# A helical minibinder for a putative 8-oxo-dGTP diphosphatase

A histidine sits midway along the binding site on this putative 8-oxo-dGTP diphosphatase from Actinomycetes. To one side lies a largely hydrophobic helical surface, and to the other are arginines and an acidic loop.

Target sequence: MRDPRVVGQGVPHRRVHFHDPEAPTASVVTPSVFVSVRNERGQLLLVRRCDSGTWELPGGRVDVGESAVAAALRETVEETGVRVRITGLVGLFTDPAHVIESAGDETRQQFVVCFHAWLISGEPRPDLHETSYAAWMDPIDIAALPMEPGAHRLIRHALSGASDPHLD

Starting binder, 73 residues: SEDERDDRTERQFLERGAQYFAMIAADPGSERIHAEYHQLILDFFEFFIDREDRQQERRNRERDRNGLGRRRR

Folding the sequences together gives this model.
Amino acid sequence: MRDPRVVGQGVPHRRVHFHDPEAPTASVVTPSVFVSVRNERGQLLLVRRCDSGTWELPGGRVDVGESAVAAALRETVEETGVRVRITGLVGLFTDPAHVIESAGDETRQQFVVCFHAWLISGEPRPDLHETSYAAWMDPIDIAALPMEPGAHRLIRHALSGASDPHLD
Amino acid sequence: SEDERDDRTERQFLERGAQYFAMIAADPGSERIHAEYHQLILDFFEFFIDREDRQQERRNRERDRNGLGRRRR
């Protein structure tokens, strides 16, 4: 029920496109990280966005002065309160058809570095600013959660057990 | 309808998942049962990926048939 004619300059909310011919043209490529955190029970850490109500891995943009690993650690603790150790790379997810628009920001092409991580300490809690829920989830329950376009692909790779990281 | 078939398929995955939880509880050391459960999970994600792709393709065909495609914007 969003009217495409409202999209673009002045749009007050975030919209994610993945292989969508209605997507606006991106003007910048932005590096982001997401983190696939596992606990001893094999559950995956997910957060629910305040703005859209969709579920995703913890993550966010890499700040100036920050490495991708530093951003992954920071975003995970900020959004969930959980401290983690990075254990490897899920992959690089750099499909140019992954485009995000939001009010007050340039339309951006996503450049995603996704990490594997293991729980060190802490219990999930939302930050109540960007995330409304944070929880350990059994993988079978995750696929049916409401997610933004392209998110199932990312999580599918995180769960696959493949020895080589995804590259695109 | 395609939507009704997709809803049944989703339900079937969740029901099969519950069956695997019970089998794991009865035999927690079974590498075979755990491997089959893992594969079920991956198949479930593939189903949602495929559904998203089909929904996007349906929207594209509808736009083209109605003359409302990107070229008219």

All structures and binding effects here come from computation, not measurement.

The binder lays its second helix across the site, with its first helix alongside. Each step mutates the reference, the best design so far. Residues belong to the binder unless marked as the target's.

## The helical face and its rim

Problem 1. For predicted binding to the target, is L42K an upgrade or a downgrade?

Solution. A large downgrade. L42 rests against target L159 and S160, whereas the lysine variant cannot be placed reliably. A charge is probably costly beside the target's leucine.

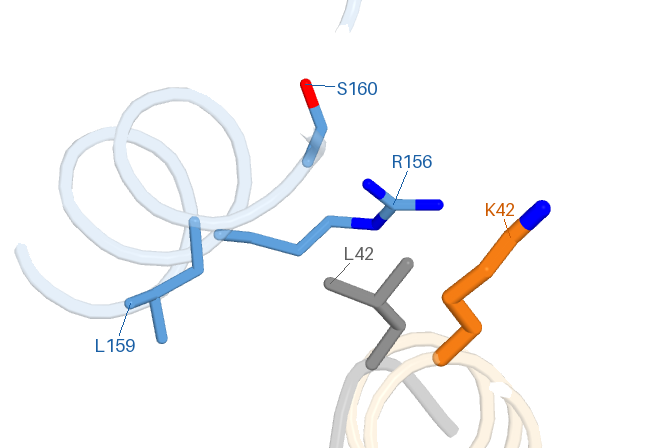
L42K overlaid on the earlier pose near target R156, L159 and S160, with the old side chain gray, the new one orange and target residues blue. Here and below, any dashes link polar atoms that lie close in one sampled model; only those that persist from model to model count as bonds in the text.

Problem 2. Claim: the F45M variant and the reference are predicted to bind about equally. True or false?

Solution. False; the variant is predicted to bind far worse. F45 nestles among target I142, A143, I155, R156, L159 and the central histidine, H152. Methionine yields no dependable pose, perhaps because a flexible, nonpolar chain replaces the ring poorly.

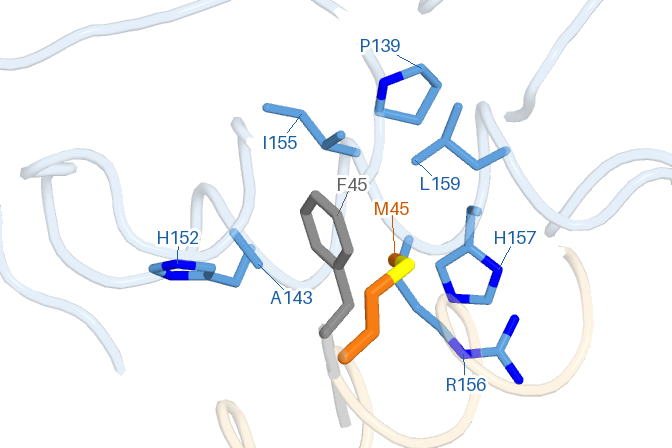
F45M overlaid on the earlier pose, among target A143, H152, I155, R156 and L159.

Problem 3. Is modelled binding impaired by F45I with N60M?

Solution. Yes, severely. The pair alters both the central ring and N60, which touches target P21, and the binder's placement becomes uncertain. Step 2 makes the lost ring a suspect, but neither mutation is isolated.

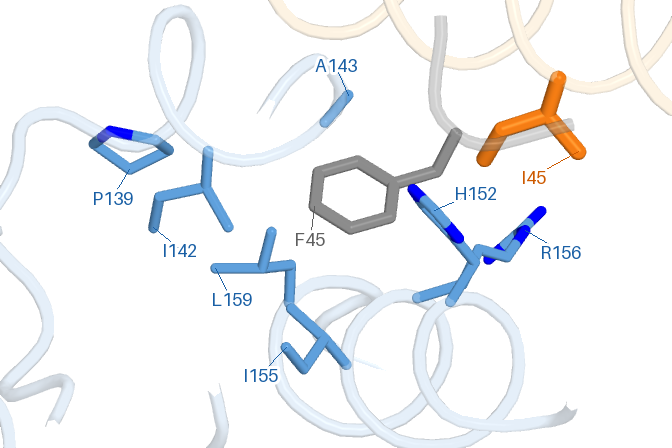
F45I overlaid on the earlier pose, among target I142, A143, H152, I155 and L159.

Problem 4. Is I41R a predicted upgrade or downgrade?

Solution. A large downgrade. I41 covers target P139 and I140, and no convincing complex emerges with arginine. These nonpolar partners presumably offer little to a long, charged side chain.

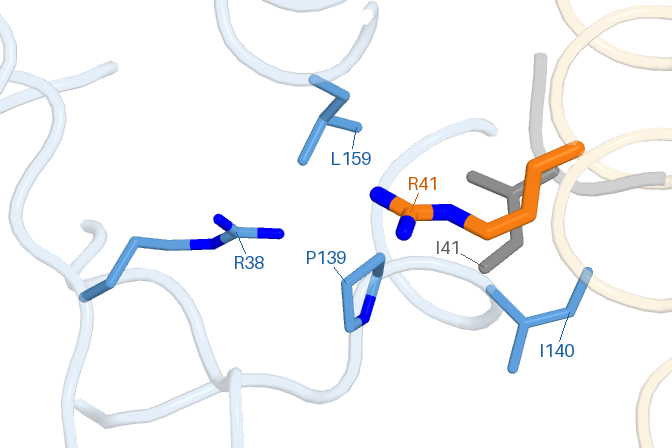
I41R overlaid on the earlier pose, near target R38, P139, I140 and L159.

Problem 5. Claim: I49L leaves computed binding about the same. True or false?

Solution. False; it is far worse. I49 fits against target H152, R153 and R156, while the leucine variant has no reliable pose. The side chains are isomers, so the position of the branch seems to matter.

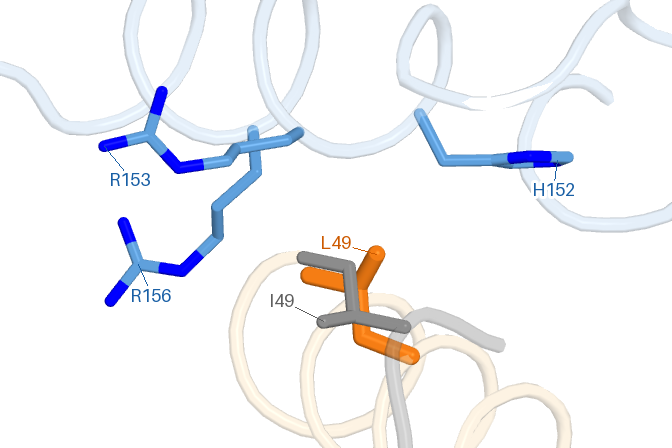
I49L beside target H152, R153 and R156.

Problem 6. Is predicted binding impaired by F48Y with I49L?

Solution. Yes, impaired. In the reference, F48 lies against target A143, A144 and H152, next to I49. The loss is smaller than with I49L alone, hinting that tyrosine compensates, but the pose is too uncertain to show how.

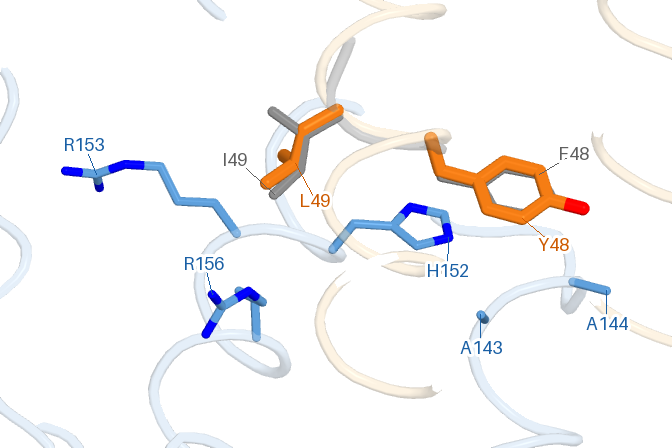
F48Y and I49L beside target A143, A144, H152, R153 and R156.

Problem 7. For modelled binding, is E10F an upgrade or a downgrade?

Solution. A large downgrade. E10, on the first helix, only grazes target A144, yet phenylalanine leaves the binder without a trustworthy placement. So faint a contact does not explain the loss.

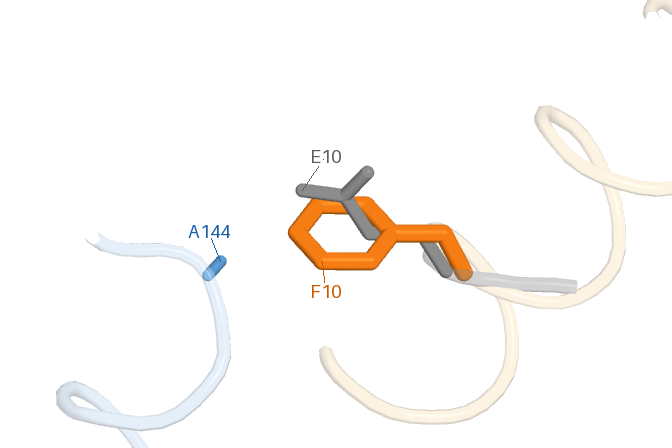
E10F overlaid on the earlier pose, near target A144.

Problem 8. Claim: the E46L variant should bind about as well as the reference. True or false?

Solution. False; predicted binding is far worse. E46 lies along target R156 and forms a salt bridge with it. Leucine cannot pair with that charge, which may be why no clear pose emerges.

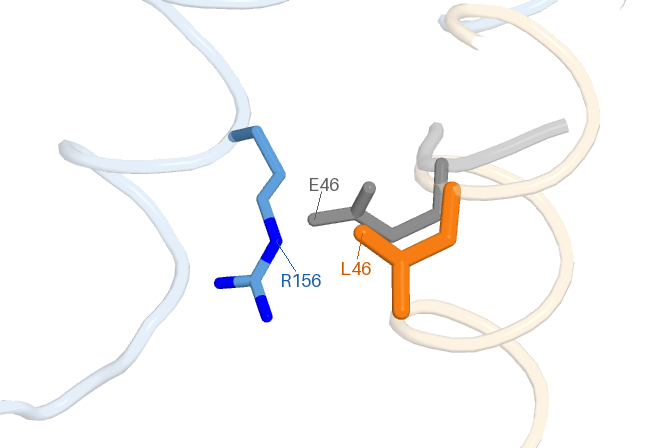
E46L overlaid on the earlier pose, beside target R156.

Problem 9. Is computed binding impaired by L42Q?

Solution. Yes, severely, so the starting design remains the reference. Leucine's fit against target L159 and S160 again gives way to an uncertain pose. Since neutral glutamine suffers as lysine does, lost hydrophobic packing is a likelier cause than charge alone.

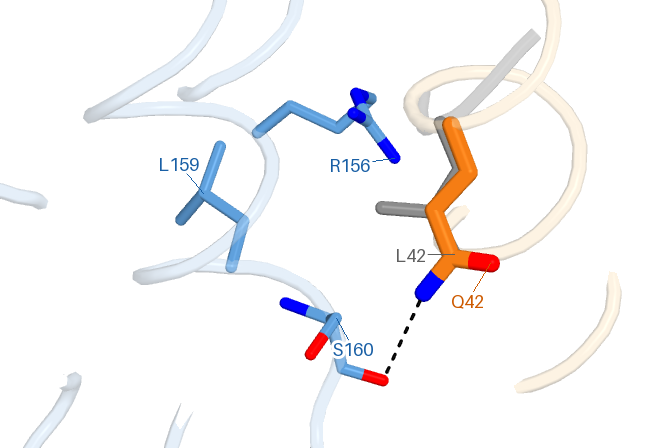
L42Q beside target R156, L159 and S160.

## The acidic patches and the binder's tail

Problem 10. For predicted binding, is R63E with R70E an upgrade or a downgrade?

Solution. A large upgrade, and the new reference. Position 63 still touches target E22, now with a like charge, while position 70 loses its glancing contact with that residue. H38 also loses its hydrogen bond to the backbone of target S160. These contacts do not explain the gain.

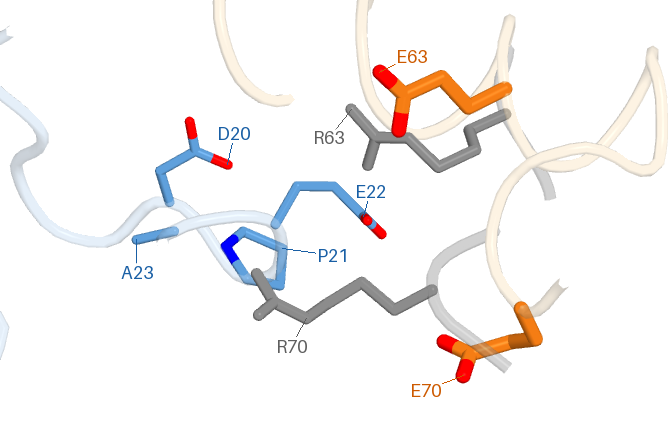
R63E and R70E near target D20, P21, E22 and A23.

Problem 11. Claim: F21K with E63R leaves modelled binding about equal to the reference's. True or false?

Solution. False; it improves, and both mutations are carried forward. F21 touches target D138 and I140 in the starting design but has no steady partner in this reference, whereas K21 forms a salt bridge with target D141. The restored R63 pairs with target D20 and E22, although E52 loses contact with target P149 and G150. Better charge matching at either site could account for the gain.

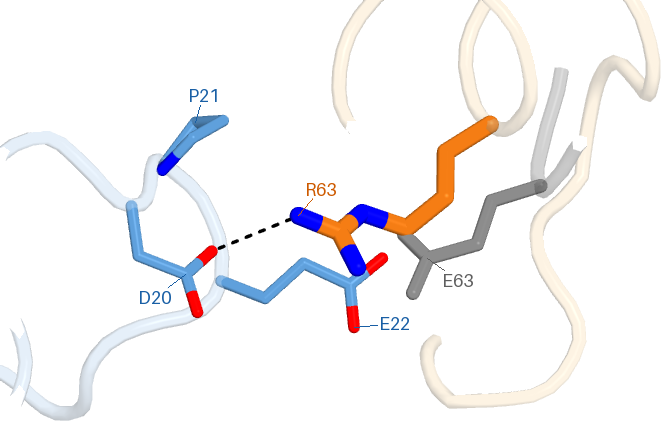
E63R beside target D20, P21 and E22.

## The hydrophobic patch and outlying positions

Problem 12. Is predicted binding impaired by I41A with R72K?

Solution. Yes, impaired. A41 still reaches target P139 and I140, but the binder shifts, losing the K21 salt bridge and the hydrogen bond from H38 to the backbone of target L159. Position 72 has no lasting contact either way, so the smaller side chain at 41 is the likelier, though unproven, cause.

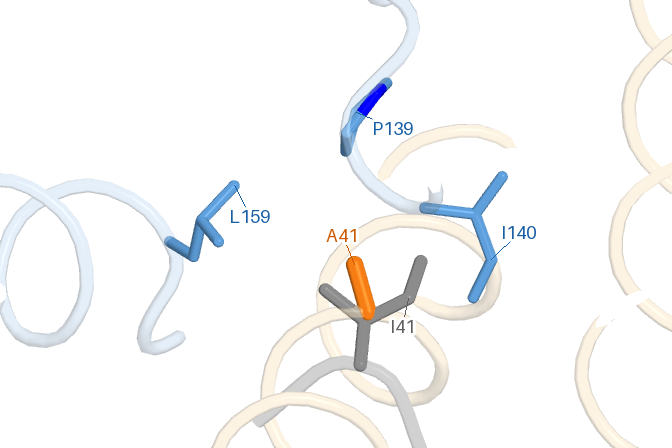
I41A beside target P139, I140 and L159.

Problem 13. Is L68D a predicted upgrade or downgrade?

Solution. Neither; it is a sideways move and is not kept. Neither side chain holds a target contact, so this tail position probably contributes little.

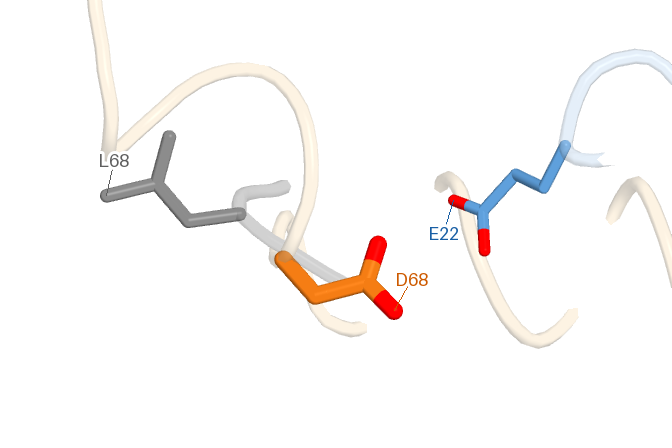
L68D with target E22.

Problem 14. Claim: L42A with Q56M matches the reference in computed binding. True or false?

Solution. False; the variant does worse. Alanine gives up leucine's contacts with target R156, L159 and S160, while M56 keeps glutamine's contacts with target H19 and D20. New packing appears elsewhere, but H38 loses its backbone hydrogen bond and R63 its bridge to target D20. A need for leucine at 42 fits steps 1 and 9, though Q56M may contribute.

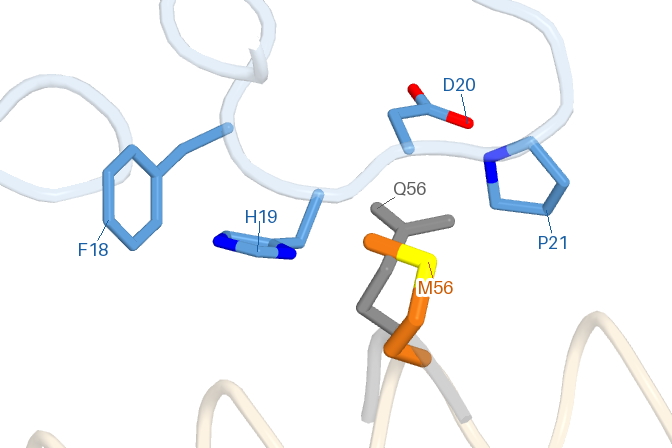
Q56M beside target F18, H19, D20 and P21.

## Around the target's alanines and central histidine

Problem 15. Is modelled binding impaired by E10Q?

Solution. No, it is preserved, and the reference stands. Glutamine brushes target A144 just as glutamate does. The loss in step 7 therefore probably reflects phenylalanine's bulk or hydrophobicity more than the missing charge.

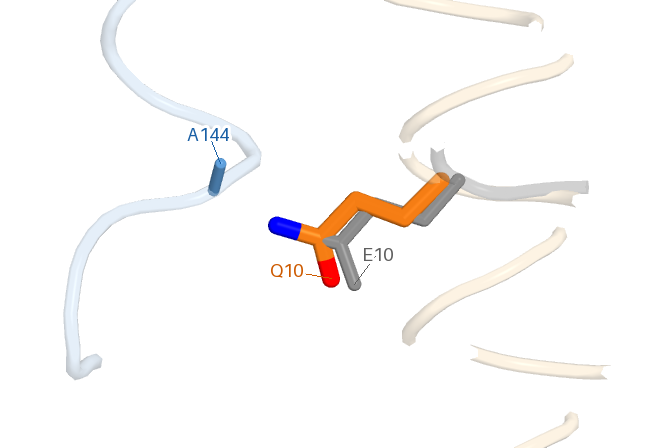
E10Q near target A144.

Problem 16. For predicted binding, is F48Q an upgrade or a downgrade?

Solution. An upgrade, and the new reference. The ring's packing against target A143 and A144 gives way to a hydrogen bond with the backbone of target A143. Contact with target H152 persists, and L14 now reaches target A144. This position appears to reward a hydrogen-bonding group, which would also fit tyrosine's effect in step 6.

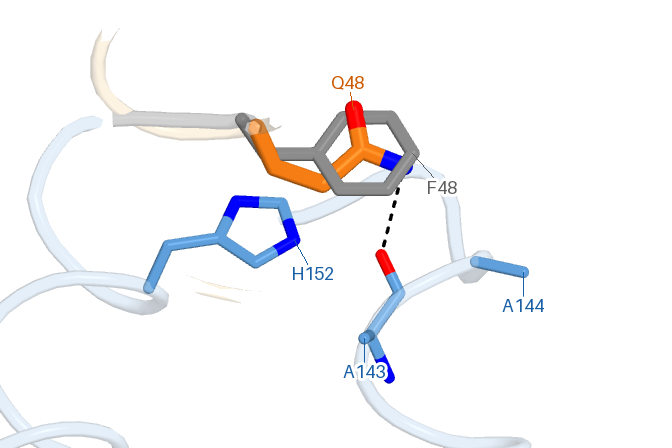
F48Q beside target A143, A144 and H152.

Problem 17. Claim: the variant with I41L and E52Q is expected to bind about as well as the reference. True or false?

Solution. True, and neither mutation is kept. L41 still covers target P139 and I140, and Q52 retains glutamate's hydrogen bond to target H152, though Y37 slips off target I140. Each replacement seems able to do its predecessor's job.

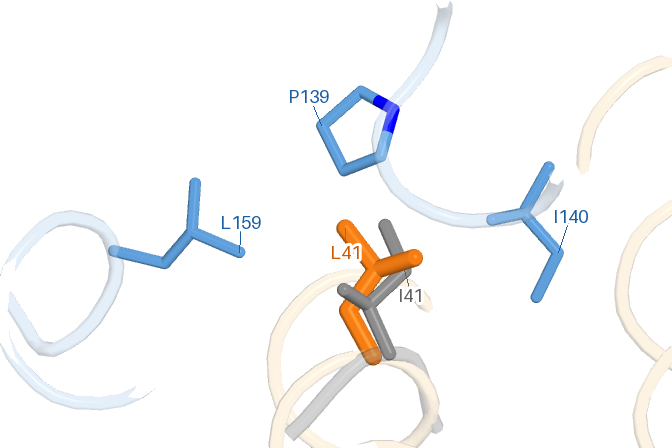
I41L beside target P139, I140 and L159.

Problem 18. Is computed binding impaired by F45Q with D53L?

Solution. No, it is preserved, and the reference stays. Q45 keeps part of the ring's packing, against target A143, I155 and R156, and hydrogen-bonds to target H152. L53 trades a salt bridge with target R153 for packing against target F18. Q56 gains hydrogen bonds to the backbone of target F18 and H19, while K21 loses its bridge to target D141. The new contacts may offset the missing ring, though steps 2 and 3 use a different reference and are not directly comparable.

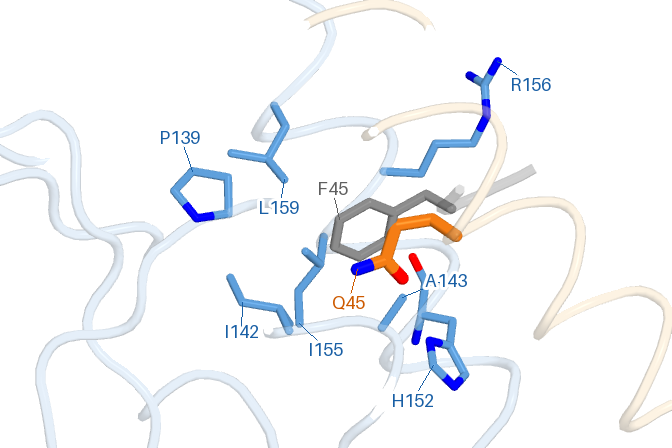
F45Q among target A143, H152, I155, R156 and L159.

## The whole interface

The best design comes from step 16. It carries F21K, F48Q and R70E, has a confidently modelled interface, and is predicted to bind far better than the start.

Final sequence: SEDERDDRTERQFLERGAQYKAMIAADPGSERIHAEYHQLILDFFEFQIDREDRQQERRNRERDRNGLGERRR

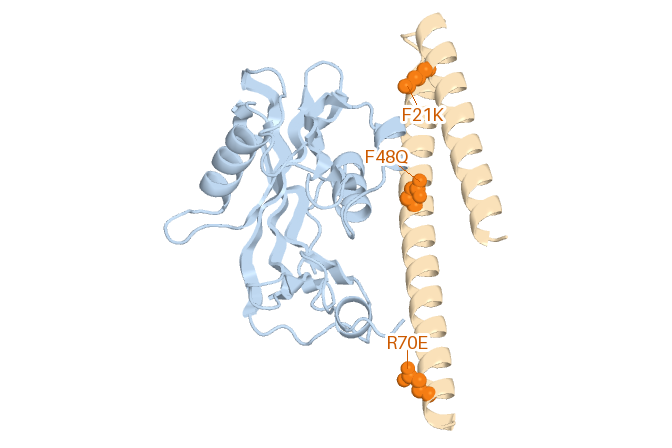
The final complex, with the target pale blue, the binder pale orange and side chains that differ from the start as orange spheres.

The predictions favor a hydrophobic core on the binder's second helix: isoleucine or leucine at 41, leucine at 42, phenylalanine at 45 and isoleucine at 49. Glutamine at 45 is tolerated alongside D53L. Around that core, they favor Q48 bonding to the target backbone and E46 pairing with target R156. The best design also sets K21 against target D138 and D141 and R63 against the acidic loop, while its E70 has no evident contact role.

They disfavor charge at 41, polar side chains at 42, methionine at 45, leucine at 46 or 49, and phenylalanine at 10. Alanine at 41 or 42 and isoleucine at 45 also look unfavorable, although each appears only alongside another mutation.